# An antibody Fv against a Zymomonas lysozyme inhibitor domain

The surface this Fv covers is a face of β-strands and their adjoining loops on a C-type lysozyme inhibitor domain-containing protein from Zymomonas. It offers an aromatic patch, a loop of small residues with accessible backbone, and scattered charges.

The target sequence: MKLKYLTLLALFVTTPILAEETSKNINIQEKSYHYLCDNKKNVTAHYINSEDQSRKETVSFLRLDIGDQSYGLTEAVSASGERYIGHHGLDLSHGLIWWSKGDSAFLSVFKGDNAQNSRIIYRNCRLLK

The starting Fv: VH: EVQLVQSGAEVKKPGESLKISCKGSGYTSTNYWVGWVRQMPGKGLEWMGIINPELSSTRYSPSFQGQVTISADKSITTAYLQWSSLKASDTAMYYCARQEEDSPRDYWGQGTLVTVSS VL: DIVMTQTPLSSPVTLGQPASISCRSSQSLVGPSGKDKLSWLQQRPGQPPRLLIYDASKRASGVPDRFSGSGAGTDFTLKISRVEAEDVGVYYCMQSKGIVNTFGGGTKVEIK

Structure prediction before any mutation:
């Protein structure tokens, strides 16, 4: 007669203790901005910001909704305005750059990893009220 | 290496026109903002306006709207600042500036001193 | 326009002592990314300005760690922990949230 309950227990030890304490210090905010670009093109920019109050840092991601498609971008360095980049943003071989400053923005595409040689595809995007 | 080289110093009389230039080199993209900054003798910095040569989009600060023209020629990577009729109060140092896209560094021209006197 | 107010106008400092410069904006400089779009620039005598600090607290490339920025929202501070002779010049805060930047009035740092 051998042991049927060696299964044990394999402890479903969900000990979420640290997770609960940590979540009290992390704030997630989403803000959405609607843009009208040249040739009546519409872009909705969803800024998803995670603030860790204990570290006083903000991590920012961007979801762009264009028509029925959504594109995910991550924050890139920019001393002026805001810049987001996604290397798989458009398709397997093309990335996207979203740059916004004040009420103005544009969307650019680049090939491969060559983000320094981009082409604007959505021009003169202006923030809608 | 990115460089902004401005046209030389100017001595002008009131009522004359002037167009000064800021030529960029060491980068391949025309999709960037170039700004013009005024510094009157003994005074602080004033942002006049910006242009993105790729977009042909120009924006002015309110106190400079209608006072100057900012333009660019992307085929030669050059931005311009232009007056149709200079005043003595236009005597100042004028800088062009842009931001590096891939690092938190800005680039400034060496300045163009404009002197307007009778 | 976002108005930037800077104090003091002049900061005479003994070599090796700290300096502190304040900047206040007429509206929040928090951009869509949740970052404060506030920069500090240094203009040495006879030279163009250069970027020291961006996003309120991040040092630009090649800037010594004796320069630090702090603050959020509308109130910002630049600190120089130990002033050196090469730090003489005028310091400007600048907002880069709006489509056109605006500067503070400047603070002259000088050795006394």
């Amino acid at each position: 007669m051998k042991l049927k309950y060696l299964t044990l227990l394999a402890l479903f030890v969900t000990t979420p203790i640290l997770a609960e304490e940590t979540s009290k210090n992390i704030n997630i905010q989403e803000k959405s901005y609607h843009y009208l670009c040249d040739n009546k093109k519409n872009v909705t920019a969803h800024y998803i910001n995670s603030e860790d109050q204990s570290r006083k840092e903000t991590v920012s991601f961007l979801r762009l909704d264009i028509g029925d498609q959504s594109y995910g971008l991550t924050e890139a360095v920019s001393a002026s305005g805001e810049r987001y980049i996604g290397h798989h943003g458009l398709d397997l071989s093309h990335g996207l750059i979203w740059w916004s400053k004040g009420d103005s923005a544009f969307l650019s595409v680049f090939k491969g990893d060559n983000a320094q040689n981009s082409r604007i595809i959505y021009r003169n995007c202006r923030l809608l009220k | 290496e990115v460089q902004l080289v401005q046209s030389g110093a100017e001595v002008k009389k009131p009522g004359e026109s002037l167009k000064i230039s800021c030529k960029g080199s060491g980068y391949t993209s025309t999709n960037y903002w170039v700004g013009w900054v005024r510094q009157m003798p003994g005074k602080g910095l004033e942002w006049m306006g910006i242009i993105n040569p790729e977009l042909s989009s120009t924006r002015y600060s309110p106190s400079f709207q209608g006072q100057v023209t900012i333009s660019a020629d992307k085929s030669i990577t050059t931005a311009y600042l232009q007056w149709s009729s200079l005043k003595a109060s236009d005597t100042a140092m004028y800088y062009c500036a842009r931001q590096e896209e891939d690092s938190p560094r800005d680039y400034w021209g060496q300045g163009t001193l404009v002197t307007v006197s009778s | 326009d976002i108005v930037m107010t800077q104090t003091p106008l002049s900061s005479p400092v003994t070599l090796g002592q700290p300096a502190s410069i304040s900047c206040r904006s007429s509206q929040s400089l928090v951009g869509p990314s949740g970052k404060d779009k506030l920069s500090w620039l240094q203009q040495r005598p006879g030279q163009p300005p250069r970027l020291l600090i961006y996003d309120a607290s991040k040092r630009a490339s090649g800037v010594p760690d004796r320069f630090s920025g702090s603050g959020a929202g509308t109130d910002f501070t630049l600190k120089i922990s130990r002033v050196e002779a090469e730090d003489v010049g005028v310091y400007y805060c600048m907002q880069s949230k709006g489509i056109v930047n605006t500067f503070g009035g400047g603070t002259k740092v000088e050795i006394k």

Heavy CDR-H1 and CDR-H2 cover the patch, made of the target's Trp99, Phe106 and Ile120. CDR-H3 and CDR-L1 share the loop from Val77 to Gly81, and CDR-L3 gathers around Lys101. Binder residues always carry the label heavy or light, unlabelled residues are the target's, and numbering is sequential along each chain.

Nothing here was measured at the bench: the structures and all effects on binding are computed predictions. In each round, a script makes one or two swaps in the working design, the best so far.

## The light-chain edge around Glu82

Round 1 makes light G31R, and its predicted effect on binding, judged against the starting design, is a reduction. The glycine only grazes Glu82, whereas the arginine lies against it, forms a salt bridge, and hydrogen-bonds to Ser100 and the Gly102 backbone. Nearby, light Lys35 loses its bond to the Thr58 backbone. The contacts look richer overall, so they don't explain the result.

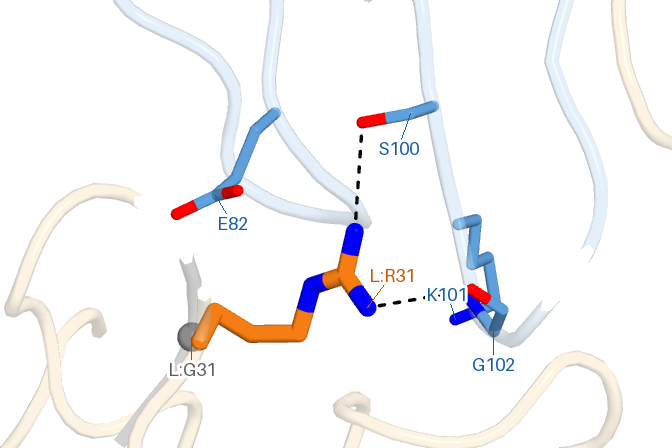
Light G31R near Glu82, Ser100, Lys101 and Gly102, with the old side chain gray, the new one orange and target residues blue. These views use one predicted model apiece and draw its polar contacts as dashes; only those that persist from model to model count as bonds in the text.

Round 2 pairs light S33Y with light G34T, and the modelled interaction loses a great deal of strength. Light Ser33 normally hydrogen-bonds to Glu82, while light Gly34 skims Asn49 and Thr58. The variant cannot be placed reliably, so crowding by the larger side chains is only a guess.

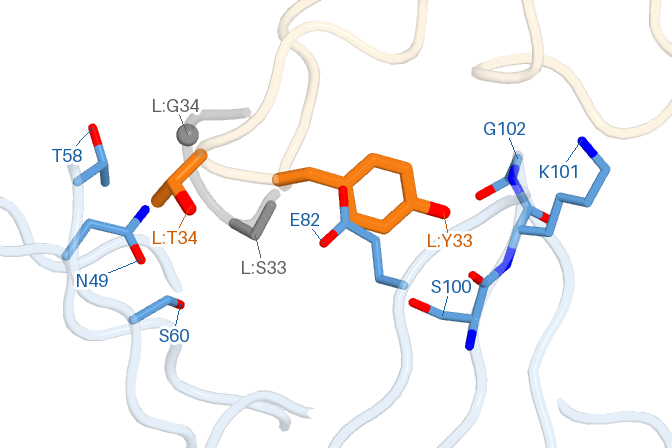
Light S33Y and G34T laid onto the earlier pose, near Asn49, Thr58 and Glu82.

## The small-residue loop and the heavy-chain contacts

Once heavy R59Q and heavy Q99S are introduced in round 3, the Fv is expected to become a much weaker binder. Heavy Arg59 supplies a salt bridge to Asp103 and a hydrogen bond to Ser104, and heavy Gln99 rests on Ala79 and Ser80, bonding to the latter's backbone. With both shortened, no dependable pose emerges, perhaps because separate anchors go at once.

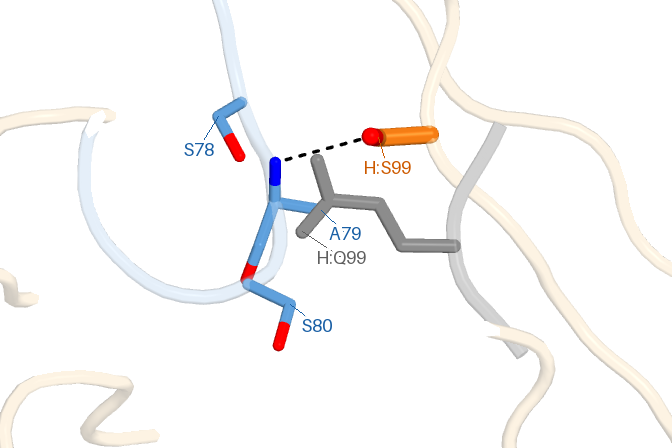
Heavy Q99S beside Ser78, Ala79 and Ser80.

With heavy N31Q and heavy Q99E in round 4, the binder is predicted to grip more tightly than the working design. Heavy Gln31, a methylene longer than asparagine, keeps Phe106 and Ile120 while reaching Trp99 and hydrogen-bonding to Ser118. Heavy Glu99 bonds to the backbone of Ala79 as well as Ser80, plausibly because a carboxylate suits exposed amide groups. Either could account for the gain, and both are carried forward.

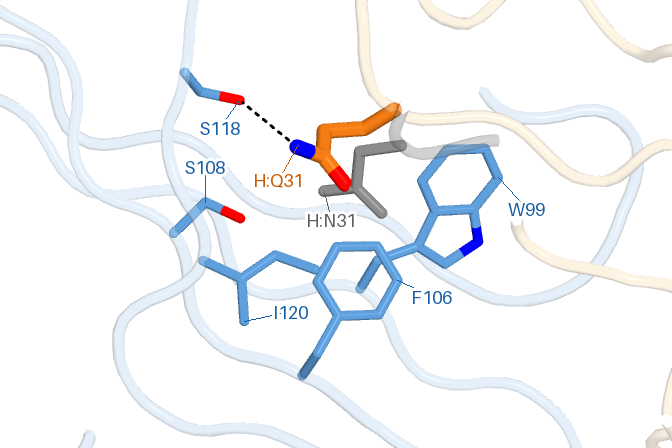
Heavy N31Q among Trp99, Phe106, Ser118 and Ile120.

## Around Trp99 and Lys101

In round 5, the computed effect of heavy T30H with light I99R is a large reduction in binding. Heavy Thr30 hydrogen-bonds to the backbone of Gln116 and Ser118, a stretch that histidine merely brushes. Light Ile99 leans on Lys101, but arginine hardly engages it, possibly because their like charges repel.

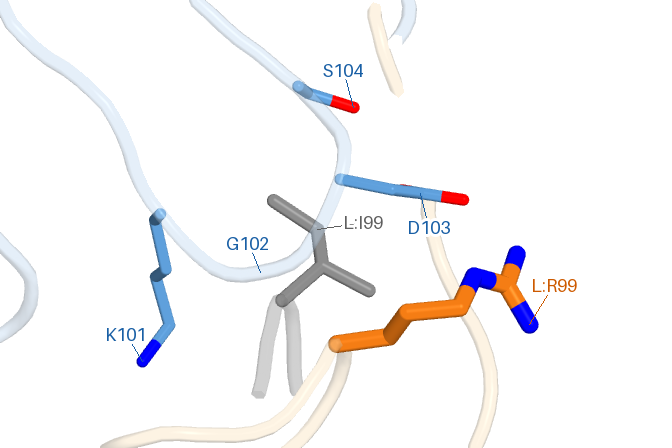
Light I99R beside Lys101, Gly102, Asp103 and Ser104.

Round 6 tries heavy Y32L, and the predicted interaction keeps about the strength of the working design. The tyrosine has only a glancing contact with Trp99, and the leucine has no lasting contact. Heavy Glu99 loses its bond to the Ala79 backbone at little apparent cost. The ring seems to contribute little, but the swap is not kept.

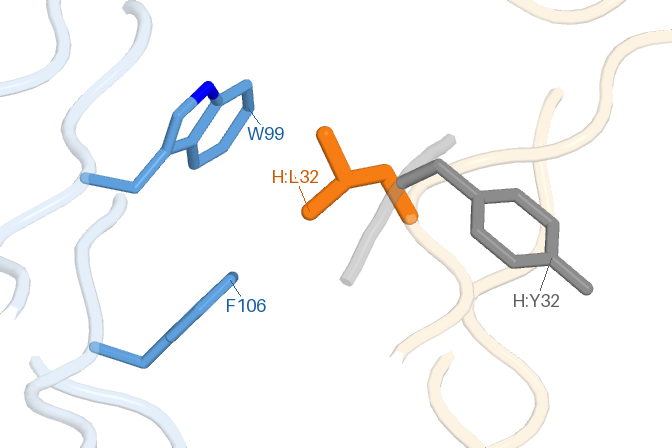
Heavy Y32L near Trp99 and Phe106.

Once round 7 introduces heavy W33Y and light K37R, the Fv becomes a tighter binder in the model. Heavy Trp33 contacts Trp99, while the smaller tyrosine also meets Lys101 and Phe106. Light Arg37 keeps the lysine's bonds to the Ser78 and Gly81 backbone, good chemistry for a guanidinium group, and shifts its packing from Gly81 to Ser80.

Around them, heavy Ile50 settles against Lys101 and heavy Glu54 bonds to the Ile120 backbone. Heavy Glu99 trades its bonds to the loop's backbone for the Ser80 side chain, and heavy Gln31 lets go of Ser118. Both swaps join the working design, with the credit unassigned.

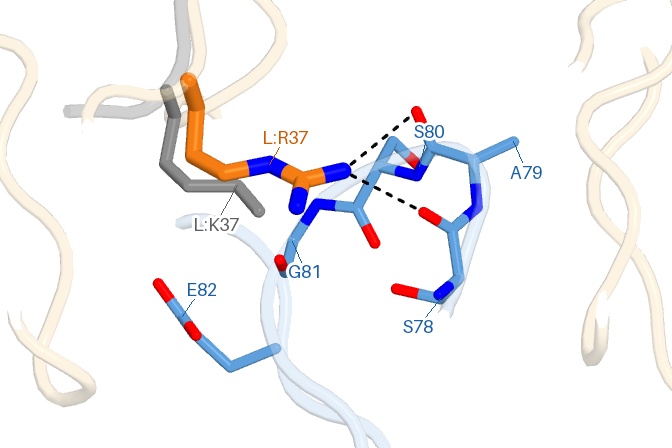
Light K37R against the target segment from Ser78 to Glu82.

## Backbone contacts and their neighbours

With heavy S29F and light G98E in round 8, the binder is expected to grip far more loosely. Heavy Ser29 sits at the fringe of Gln116, and phenylalanine finds no stable partner. Next door, heavy Thr30 loses its bonds to Gln116 and Ser118, although heavy Gln31 picks up bonds to both. Light Glu98 lacks the glycine's backbone bond to Lys101, which suggests that a side chain here disturbs the loop.

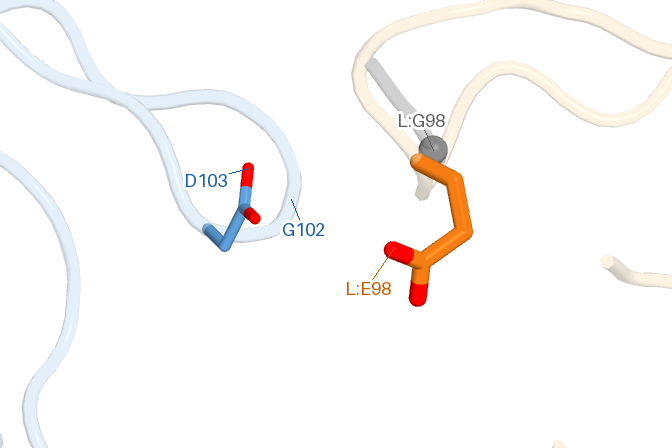
Light G98E beside Gly102 and Asp103.

The predicted effect of round 9, heavy E100L with heavy P104N, is a reduction in binding. Heavy Glu100 pairs backbone to backbone with Ala79, and leucine holds no such contact. Heavy position 104 is marginal with either residue. Heavy Ser103 also loses its backbone bond to Ala79, and heavy Glu99 its salt bridge with Lys101, so CDR-H3 may have changed shape.

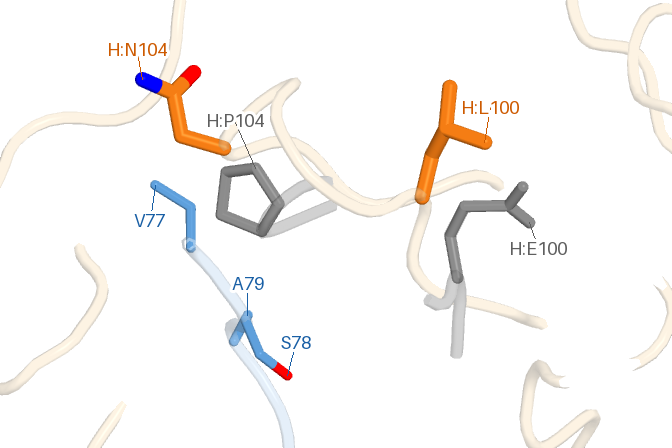
Heavy E100L and P104N near Val77, Ser78 and Ala79.

Round 10 combines heavy I50Y and light P32M, and the computed interaction loses much of its strength. Locally, little changes: heavy Tyr50 still meets Lys101, and light Met32 keeps the proline's contacts with the target's Tyr33, Tyr47 and Asn49, dropping Glu82. New salt bridges form elsewhere, but heavy Glu99 loses its own to Lys101, and heavy Glu100 its bond to Ala79. The cost may therefore be indirect.

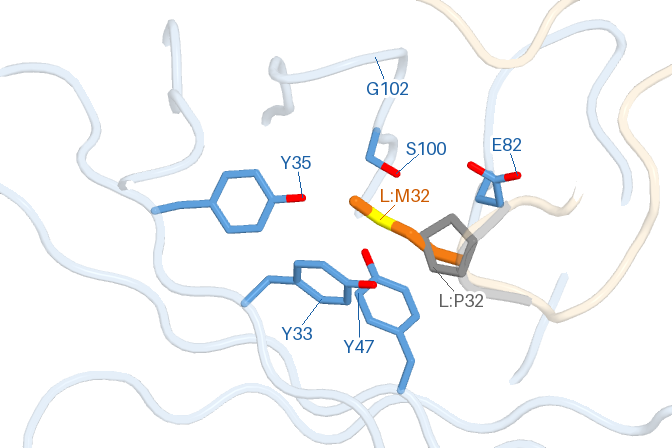
Light P32M among the target's Tyr33, Tyr35, Tyr47 and Glu82.

## CDR-H2 over Phe106

Once heavy N52F and light G98S enter in round 11, the Fv is predicted to become a weaker binder. Heavy Asn52 scarcely reaches Phe106 and Ile120, whereas phenylalanine lies against Trp99 and Phe106. However, light Ser98 loses the backbone bond to Lys101, as glutamate did, and heavy Thr30 loses its bonds to Gln116 and Ser118. These losses may outweigh the added packing.

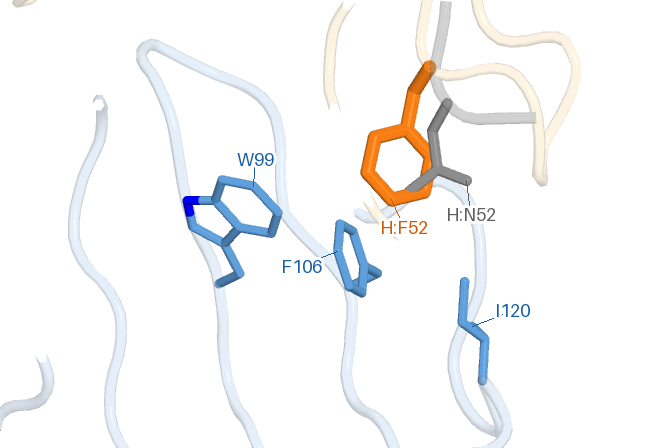
Heavy N52F beside Trp99, Phe106 and Ile120.

Round 12 makes heavy N52D and the reversion light R37K, and the modelled grip is looser than the working design's. Heavy Asp52 contacts Phe106, though a carboxylate is generally a poor match for a nonpolar surface. Light Lys37 keeps the bond to Gly81 but gives up Ser78 and Ser80. Heavy Thr30 again loses its backbone pairing with Gln116, and either swap could be responsible.

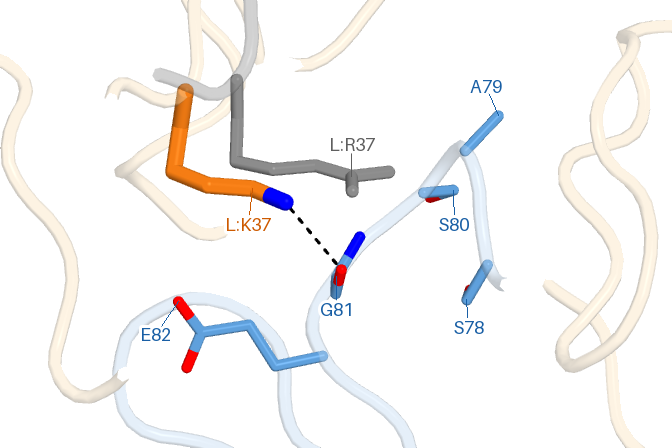
Light R37K beside Ser78, Ser80 and Gly81.

In round 13, the predicted effect of heavy N52H on binding is an improvement. Histidine turns the asparagine's faint contact with Phe106 into proper packing, even as heavy Glu54 loses its bond to Ile120 and heavy Glu99 its packing against Ser80. Phenylalanine and aspartate also reach Phe106, but their companion swaps prevent a clean comparison. A compact, polar and largely neutral ring may suit this edge of the patch, and the swap is carried forward.

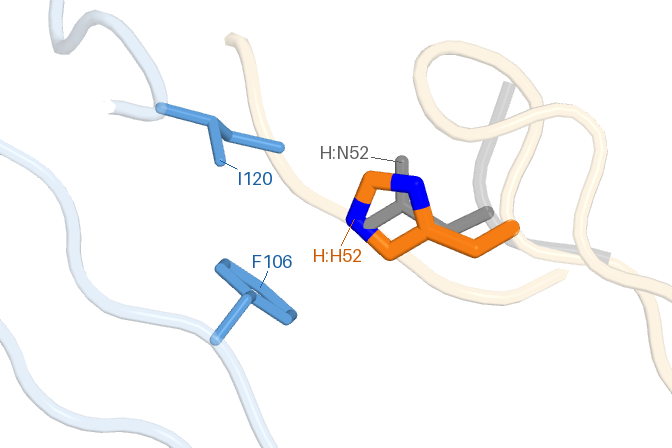
Heavy N52H next to Phe106 and Ile120.

## CDR-H1 and CDR-L1

Round 14 brings heavy Y33R and light S33D, and the modelled interaction weakens sharply. Heavy Tyr33 rests against Trp99 and Lys101, and light Ser33 hydrogen-bonds to Glu75 and Glu82. Neither replacement keeps a stable contact, and the Fv adopts a different pose. Repulsion is a reasonable inference, since the old pose would put arginine by a lysine and aspartate by glutamates.

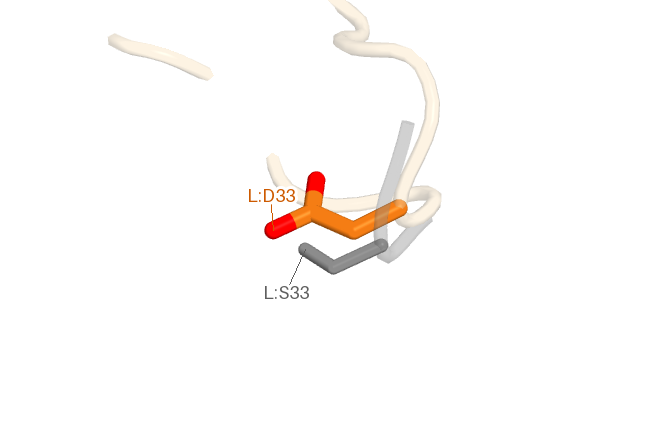
Light S33D, with the old binder laid onto the new pose and no target residue near enough to draw.

Once heavy S29F and light R37K are introduced in round 15, the Fv is expected to become a weaker binder. Light Lys37 retains the bonds to Ser78 and Gly81 this time, moving its packing from Ser80 to Gly81. Heavy Phe29 again finds no partner, and heavy Thr30 loses its bonds to Gln116 and Ser118. The echo of round 8 casts suspicion on the phenylalanine, though neither round isolates it.

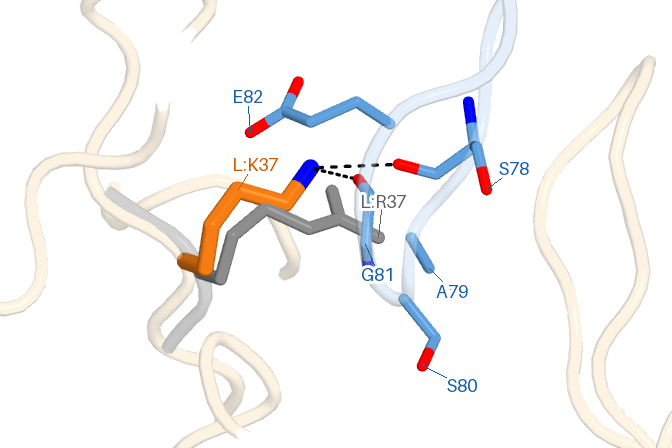
Light R37K alongside the target segment from Ser78 to Glu82.

## The whole interface

The best design is the one from round 13, carrying heavy N31Q, W33Y, N52H and Q99E with light K37R. It is predicted to bind far better than the start, and its interface is modelled with confidence.

Its sequence: VH: EVQLVQSGAEVKKPGESLKISCKGSGYTSTQYYVGWVRQMPGKGLEWMGIIHPELSSTRYSPSFQGQVTISADKSITTAYLQWSSLKASDTAMYYCAREEEDSPRDYWGQGTLVTVSS VL: DIVMTQTPLSSPVTLGQPASISCRSSQSLVGPSGKDRLSWLQQRPGQPPRLLIYDASKRASGVPDRFSGSGAGTDFTLKISRVEAEDVGVYYCMQSKGIVNTFGGGTKVEIK

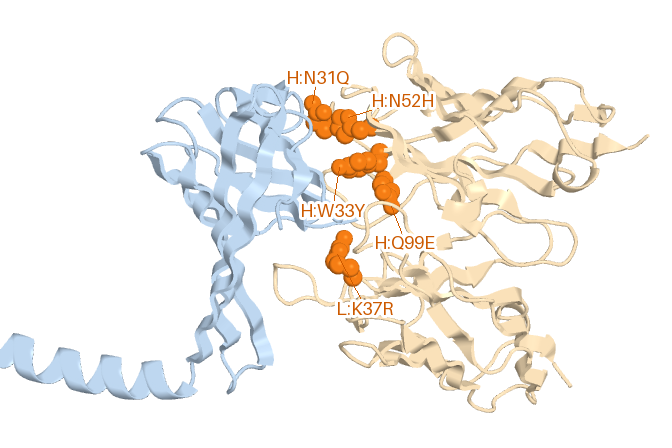
The final complex, with the target pale blue, the binder pale orange and side chains that differ from the start as orange spheres.

Over Trp99, Phe106 and Ile120, the predictions favor side chains that combine packing surface with some polarity: glutamine at heavy 31, tyrosine at heavy 33 and histidine at heavy 52, alongside the unchanged heavy Leu55. Only the histidine's benefit is seen in isolation.

The small-residue loop appears to want hydrogen-bond partners, supplied by light Arg37, heavy Glu99 and the CDR-H3 backbone. Lys101 is served by that same glutamate, with nonpolar support from heavy Ile50 and light Ile99. The predictions also favor keeping heavy Thr30 against the Gln116 to Ser118 backbone, heavy Arg59 opposite Asp103, glycine at light 98, and the compact residues at light 31 to 34.

They argue, mostly from paired swaps, against bulk in that CDR-L1 stretch or at heavy 29, positive charge beside Lys101, and negative charge beside Glu75 and Glu82. Extra side-chain contacts are no guarantee of a predicted gain, especially when the backbone pairings with Ala79 or Gln116 are lost along the way.